Student: How does a binder cover a site where exposed hydrophobic side chains sit among polar loops and positive charges? The target is a PIN domain-containing protein from Candidatus Uhrbacteria, and the binder is a 63-residue minibinder.

Target: MPNTSPEKKRILIDSSVIIAGLLSPSGGSAKVLNACREGGVFCYLSPAIRNEVVRNLPANQPSLKEQFERYASSCQTAEVKDEELNEFVGIVDEKDIHVIIAARNAGADVIVSLNRKHLLDNMRIRNVIHVRIITPKTLIREIAL

Starting binder: QEQEDIFEDLAEEFEEIAEEKLDEGKKEQFKSAIKQFKTFLKEKGNMDGKEAIEILLALAKLI

Modelled complex:
Amino acid sequence: MPNTSPEKKRILIDSSVIIAGLLSPSGGSAKVLNACREGGVFCYLSPAIRNEVVRNLPANQPSLKEQFERYASSCQTAEVKDEELNEFVGIVDEKDIHVIIAARNAGADVIVSLNRKHLLDNMRIRNVIHVRIITPKTLIREIAL
Amino acid sequence: QEQEDIFEDLAEEFEEIAEEKLDEGKKEQFKSAIKQFKTFLKEKGNMDGKEAIEILLALAKLI
Repeated sequence: MPNTSPEKKRILIDSSVIIAGLLSPSGGSAKVLNACREGGVFCYLSPAIRNEVVRNLPANQPSLKEQFERYASSCQTAEVKDEELNEFVGIVDEKDIHVIIAARNAGADVIVSLNRKHLLDNMRIRNVIHVRIITPKTLIREIAL
Repeated sequence: QEQEDIFEDLAEEFEEIAEEKLDEGKKEQFKSAIKQFKTFLKEKGNMDGKEAIEILLALAKLI
């Protein structure tokens, strides 16, 4: 049995954190994204999360998309199959299911999000998942960034 | 629709940055700007997510 040393955390990054980090490089969200680029944590995005970020980026700000691509290049892809989405129908809002499945498929220790209504403060989700949902501020404190 | 929900949460992270970095007078001005943005989000109802991001970009330059 391999006996491994303490490992870097595996984190799934919600679109809210990516967008916040792009908009404000001095904030906690950007600090998390920079830790991904520097190799301080193992970072994951799903295709749905990527699409959500891109949908929100204004075309007249092409540097935001370029910066997003630089952050994304240091993240691994957490794939989500359409049939997996059915598992949580009726339990979790349909638009939020992809985040939960992505985190499971990535083997994430935590989901990092700023989204209070749909994730951080959503008791329906928190009652059915095993993965913690935390803010960038909480992650920074826990891993001493 | 879902994008509208996150814009208030993004603005709240900006308030946290302002709390840590700005002098007291500038904090109050920034908090007022955030409050106006949140009110604007509610009044528009169907605000284009890209419009919200452009406003947040302008606010981010203040912090």

Tutor: In general, it must bury the greasy surface without leaving polar groups unpartnered. All the structures and binding outcomes here are computed, not measured.

Student: Does L57→F, in helix 3, make it bind better?

Tutor: No, predicted binding is worse. Phenylalanine meets the same target residues as leucine, L23, Q61 and L64, but binder Q3, L10 and K50 lose contacts. The larger ring may nudge the binder out of position.

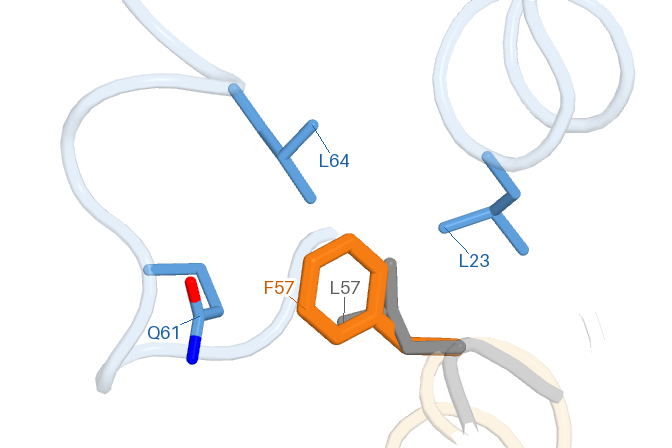
L57→F beside target L23, Q61 and L64, with the old side chain gray, the new one orange and target residues blue. Here and below, any dashes link polar atoms that lie close in one sampled model; only those that persist from model to model count as bonds in the text.

Student: Where does K21→F, in helix 1, stand against the starting design?

Tutor: Far behind, in the prediction. Lysine only grazes target S26, yet with phenylalanine no reliable binding arrangement emerges. A bulky ring may suit this polar loop poorly.

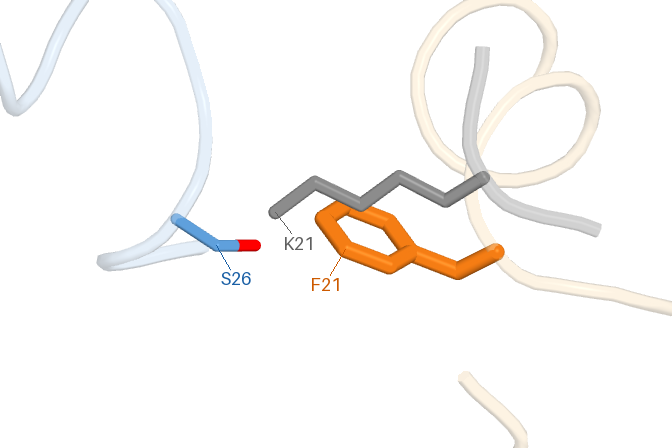
K21→F beside target S26.

Student: Does D9→K, in helix 1, compromise binding?

Tutor: Yes, the predicted loss is large. Aspartate rests against target L114, N115 and R116 and hydrogen-bonds to the R116 backbone. The lysine candidate cannot be placed confidently, perhaps because it brings positive charge close to that arginine.

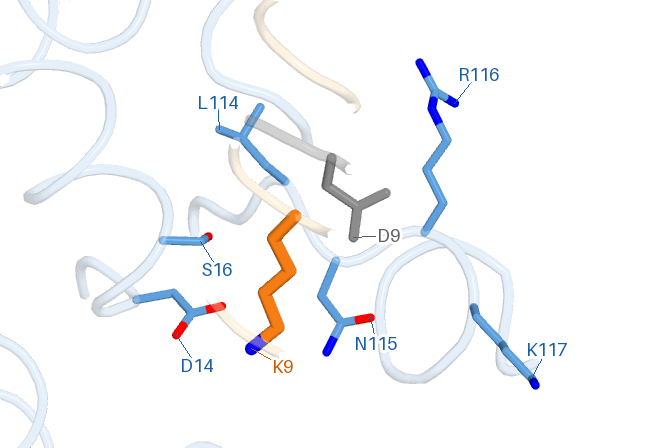
D9→K with target L114, N115, R116 and K117.

Student: True or false: E54→Q, in helix 3, costs some binding.

Tutor: False; predicted binding improves, and this candidate becomes the current lead. Like glutamate, glutamine touches target P58 and hydrogen-bonds to target N60, so those contacts need no charge. Elsewhere, binder E12 gains a salt bridge to target R116 and binder K50 a hydrogen bond to the target's R55 backbone, which may outweigh contacts lost by binder E2 and Q3.

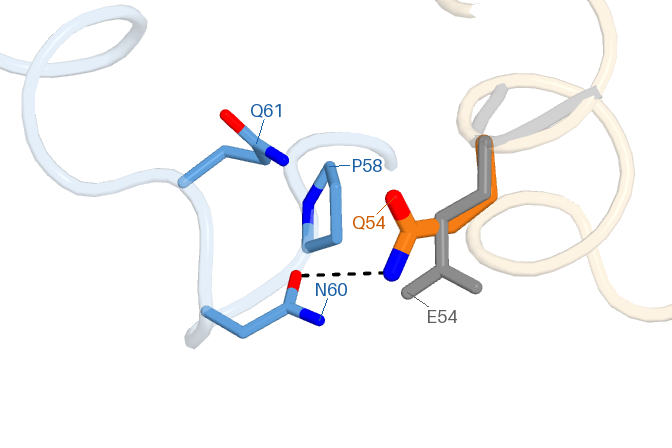
E54→Q with target P58, N60 and Q61.

Student: If we swap in E15→R, in helix 1, does the binder hold on any differently?

Tutor: Yes, its predicted hold is far weaker. Neither side chain steadily touches the target, but the new links to target R116 and R55 disappear. The charge reversal may act indirectly; the contacts don't show how.

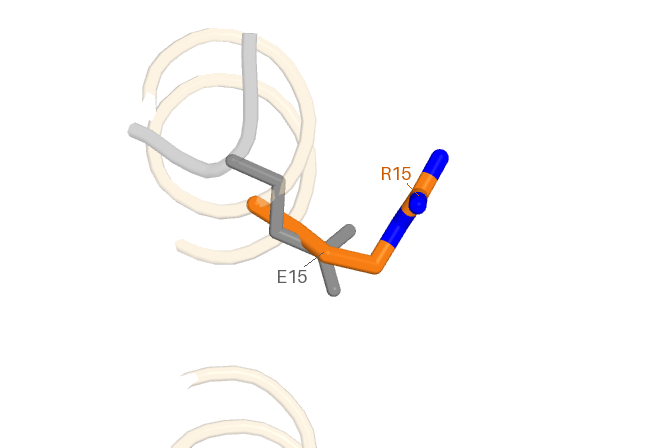
E15→R, with no target residue near enough to draw.

Student: Does E13→S, in helix 1, improve binding?

Tutor: No, predicted binding is far worse. Glutamate hydrogen-bonds to both the backbone and side chain of target S29 and lies against target L114. Serine is probably too short to reach, and the binder's placement becomes uncertain.

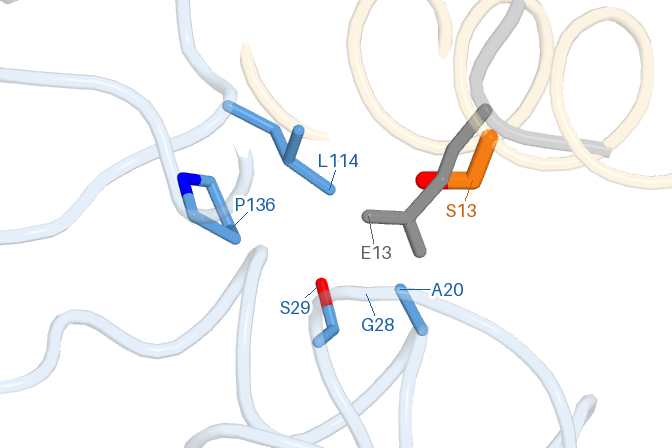
E13→S laid onto the earlier design's pose, with target G28, S29 and L114.

Student: Where does the helix 3 pair K50→Q and L56→M stand relative to the current lead?

Tutor: Ahead in predicted binding, so both join E54→Q in the current lead. Glutamine keeps lysine's contacts with target L57, P58 and the R55 backbone, and adds target N56. Methionine covers target L23, as leucine does. The gain comes despite binder D9 letting go of target R116, and neither substitution can take the credit alone.

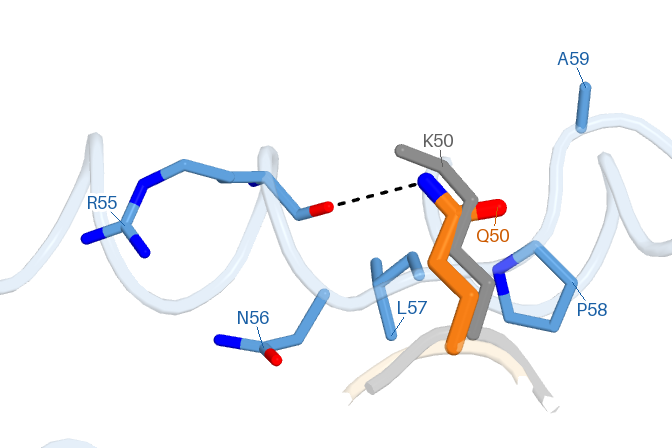
K50→Q with target R55, N56, L57 and P58.

Student: On this new lead, does L57→F compromise binding?

Tutor: Yes, severely, according to the prediction. Leucine's fit against target L23, Q61 and L64 gives way to an uncertain complex, again suggesting too little room for a ring.

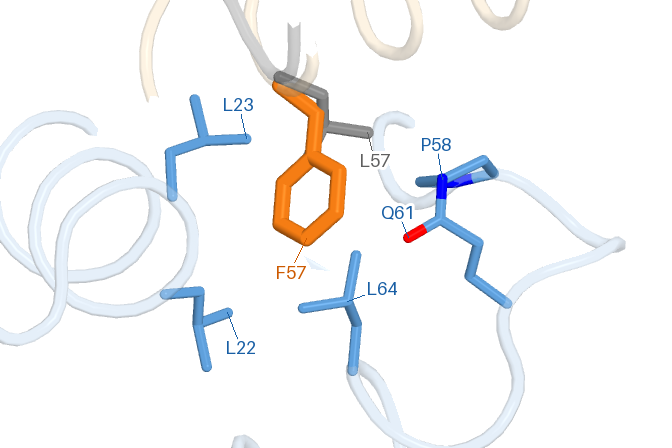
L57→F with target L23, P58, Q61 and L64.

Student: True or false: K21→V loses binding.

Tutor: False; predicted binding is about the same, and the current lead keeps its lysine. That lysine now hydrogen-bonds to target S26, while valine makes no lasting contact. The bond seems dispensable, so phenylalanine's problem here is more likely its bulk than the missing lysine.

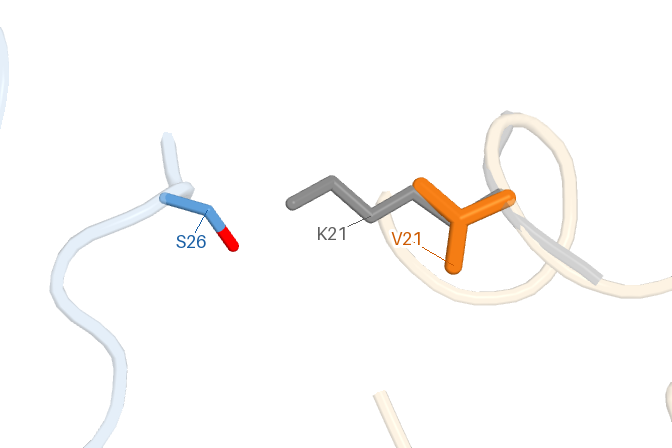
K21→V beside target S26.

Student: With D9→P and I17→L together in helix 1, does the hold change?

Tutor: Yes, it is predicted to weaken greatly. Proline keeps aspartate's contact with target L114 but loses N115. Isoleucine sits against target G27, whereas leucine merely brushes target S24 and S26. Binder E13 also loses packing. Proline may distort the helix, but the two effects aren't separated.

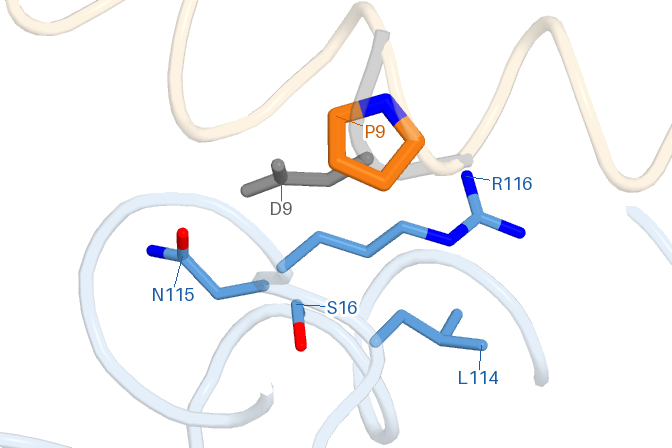
D9→P with target S16, L114, N115 and R116.

Student: Does L10→H, in helix 1, make for better binding?

Tutor: No, predicted binding falls sharply. Leucine nestles against target A20, and with histidine there is no dependable placement. A polar ring probably fits this hydrophobic patch badly.

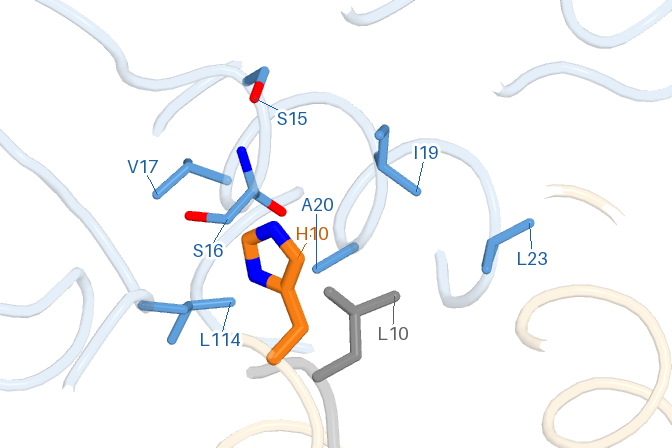
L10→H laid onto the earlier design's pose, with target S16, I19, A20 and L23.

Student: Where does E16→L, in helix 1, stand?

Tutor: Far behind the current lead in the prediction. Glutamate only skims target K137, yet the leucine candidate has no clear docking position. Lost charge attraction might contribute, but so faint a contact hardly explains the result.

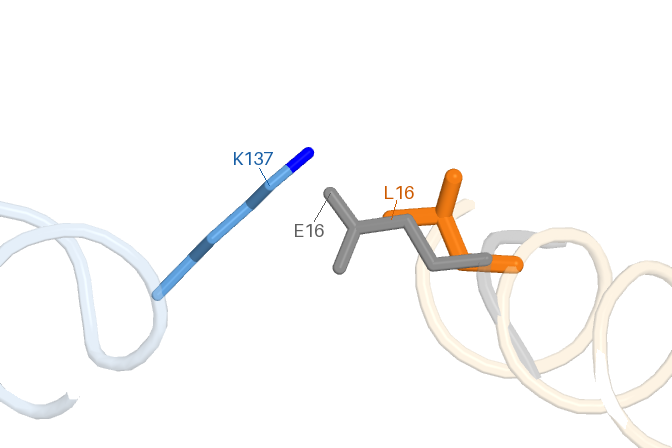
E16→L beside target K137.

Student: Does I6→T, in helix 1, compromise binding?

Tutor: Yes, the computed loss is large. Isoleucine leans on target N56, and with threonine the arrangement becomes unreliable. Being smaller and more polar, threonine may fill that space poorly.

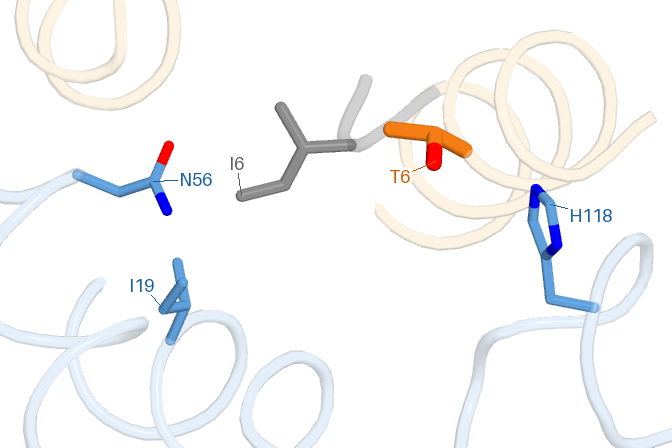
I6→T laid onto the earlier design's pose, with target I19, N56 and H118.

Student: True or false: L57→V costs the binder some binding.

Tutor: False; the predicted gain is large, and valine enters the current lead. It trades leucine's contacts with target L23, Q61 and L64 for target P58. Binder E2 and Q3 gain hydrogen bonds to target N56, and binder Q50 gains one to the backbone of target A59 while releasing that of R55. A smaller side chain may let the whole binder settle differently, which fits phenylalanine's poor showing.

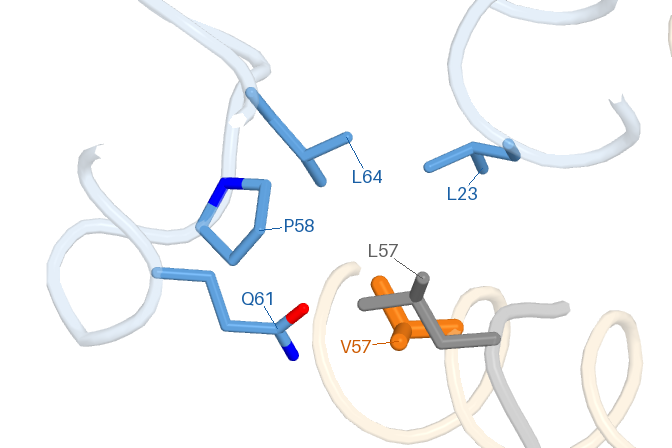
L57→V with target L23, P58, Q61 and L64.

Student: If we swap in E13→D and V57→F, does the binder hold on differently?

Tutor: Yes, its modelled hold is far weaker. In the current lead, glutamate bonds to target S29 and valine touches target P58; this candidate has no trustworthy placement. Aspartate keeps the charge with less reach, and phenylalanine adds bulk, so either or both could be responsible.

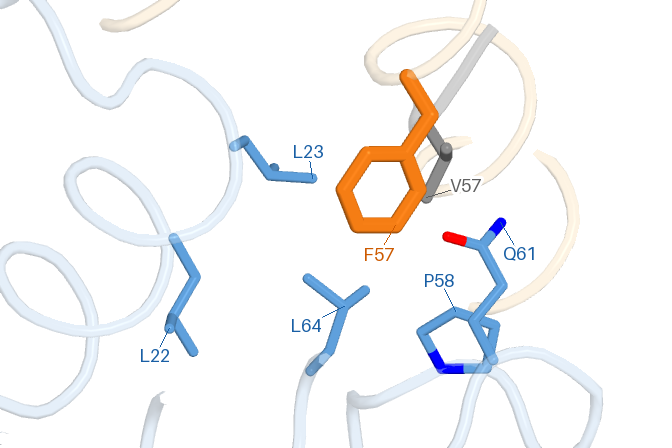
V57→F with target L23, P58, Q61 and L64.

Student: Does E13→M alone improve binding?

Tutor: No, predicted binding is far worse, and the binding arrangement is unresolved. Methionine has length but cannot reproduce glutamate's hydrogen bonds to target S29. Taken with serine, this suggests the position needs both reach and a strong hydrogen-bond acceptor.

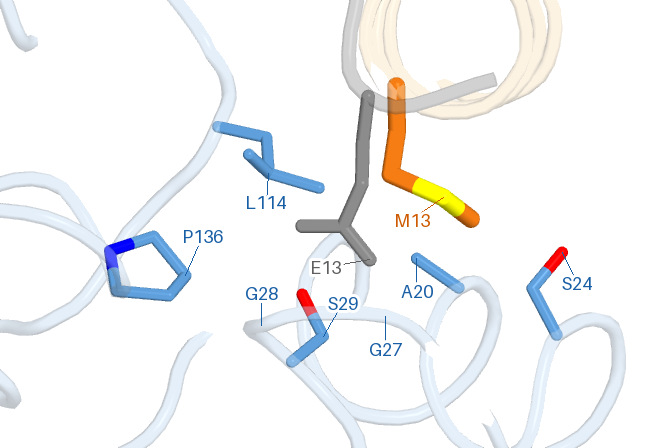
E13→M laid onto the earlier design's pose, with target G28, S29 and L114.

Student: Where does K21→V with V57→F stand against the current lead?

Tutor: Far behind, by prediction. Lysine's bond to target S26 and valine's contact with target P58 give way to a complex too uncertain to read. Since K21→V alone is about neutral in an earlier lead, phenylalanine is the likelier cause.

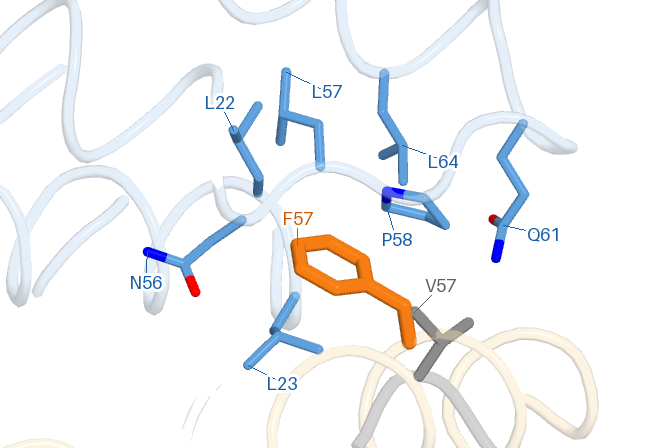
V57→F with target L23, N56, P58 and L64.

Student: Which design comes out best overall?

Tutor: The one carrying K50→Q, E54→Q, L56→M and L57→V, all in helix 3. Its interface is confidently modelled, and its predicted binding is far better than that of the start.

Final binder: QEQEDIFEDLAEEFEEIAEEKLDEGKKEQFKSAIKQFKTFLKEKGNMDGQEAIQIMVALAKLI

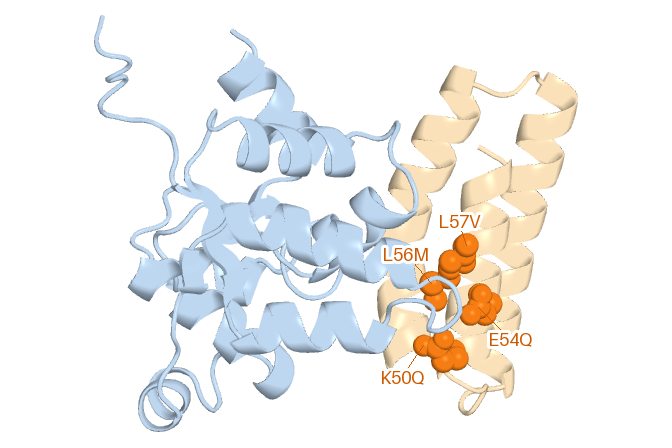
The final complex, with the target pale blue, the binder pale orange and side chains that differ from the start as orange spheres.

Student: So what does this target want from a binder?

Tutor: On helix 1, the predictions favor hydrophobic I6 and L10 over target I19 and A20, with binder F14 and I17 continuing that face across target L23 and G27. Acidic residues flank them: E13 bonds to target S29, D9 lies against target L114 and N115, and E2, D5 and E12 form salt bridges with target R55, K95 and R116, respectively.

On helix 3, they favor a compact valine at 57, which joins binder I53 against target P58. They also prefer neutral glutamine at 54, although it has no steady contact in the final complex. Binder Q50 and M56 are favored as a pair, with the glutamine bonding to the backbone of target L57 and A59.

They disfavor phenylalanine at binder positions 21 and 57, polar replacements at 6 and 10, positive charge at 9 and 15, leucine at 16, and giving up the glutamate at 13.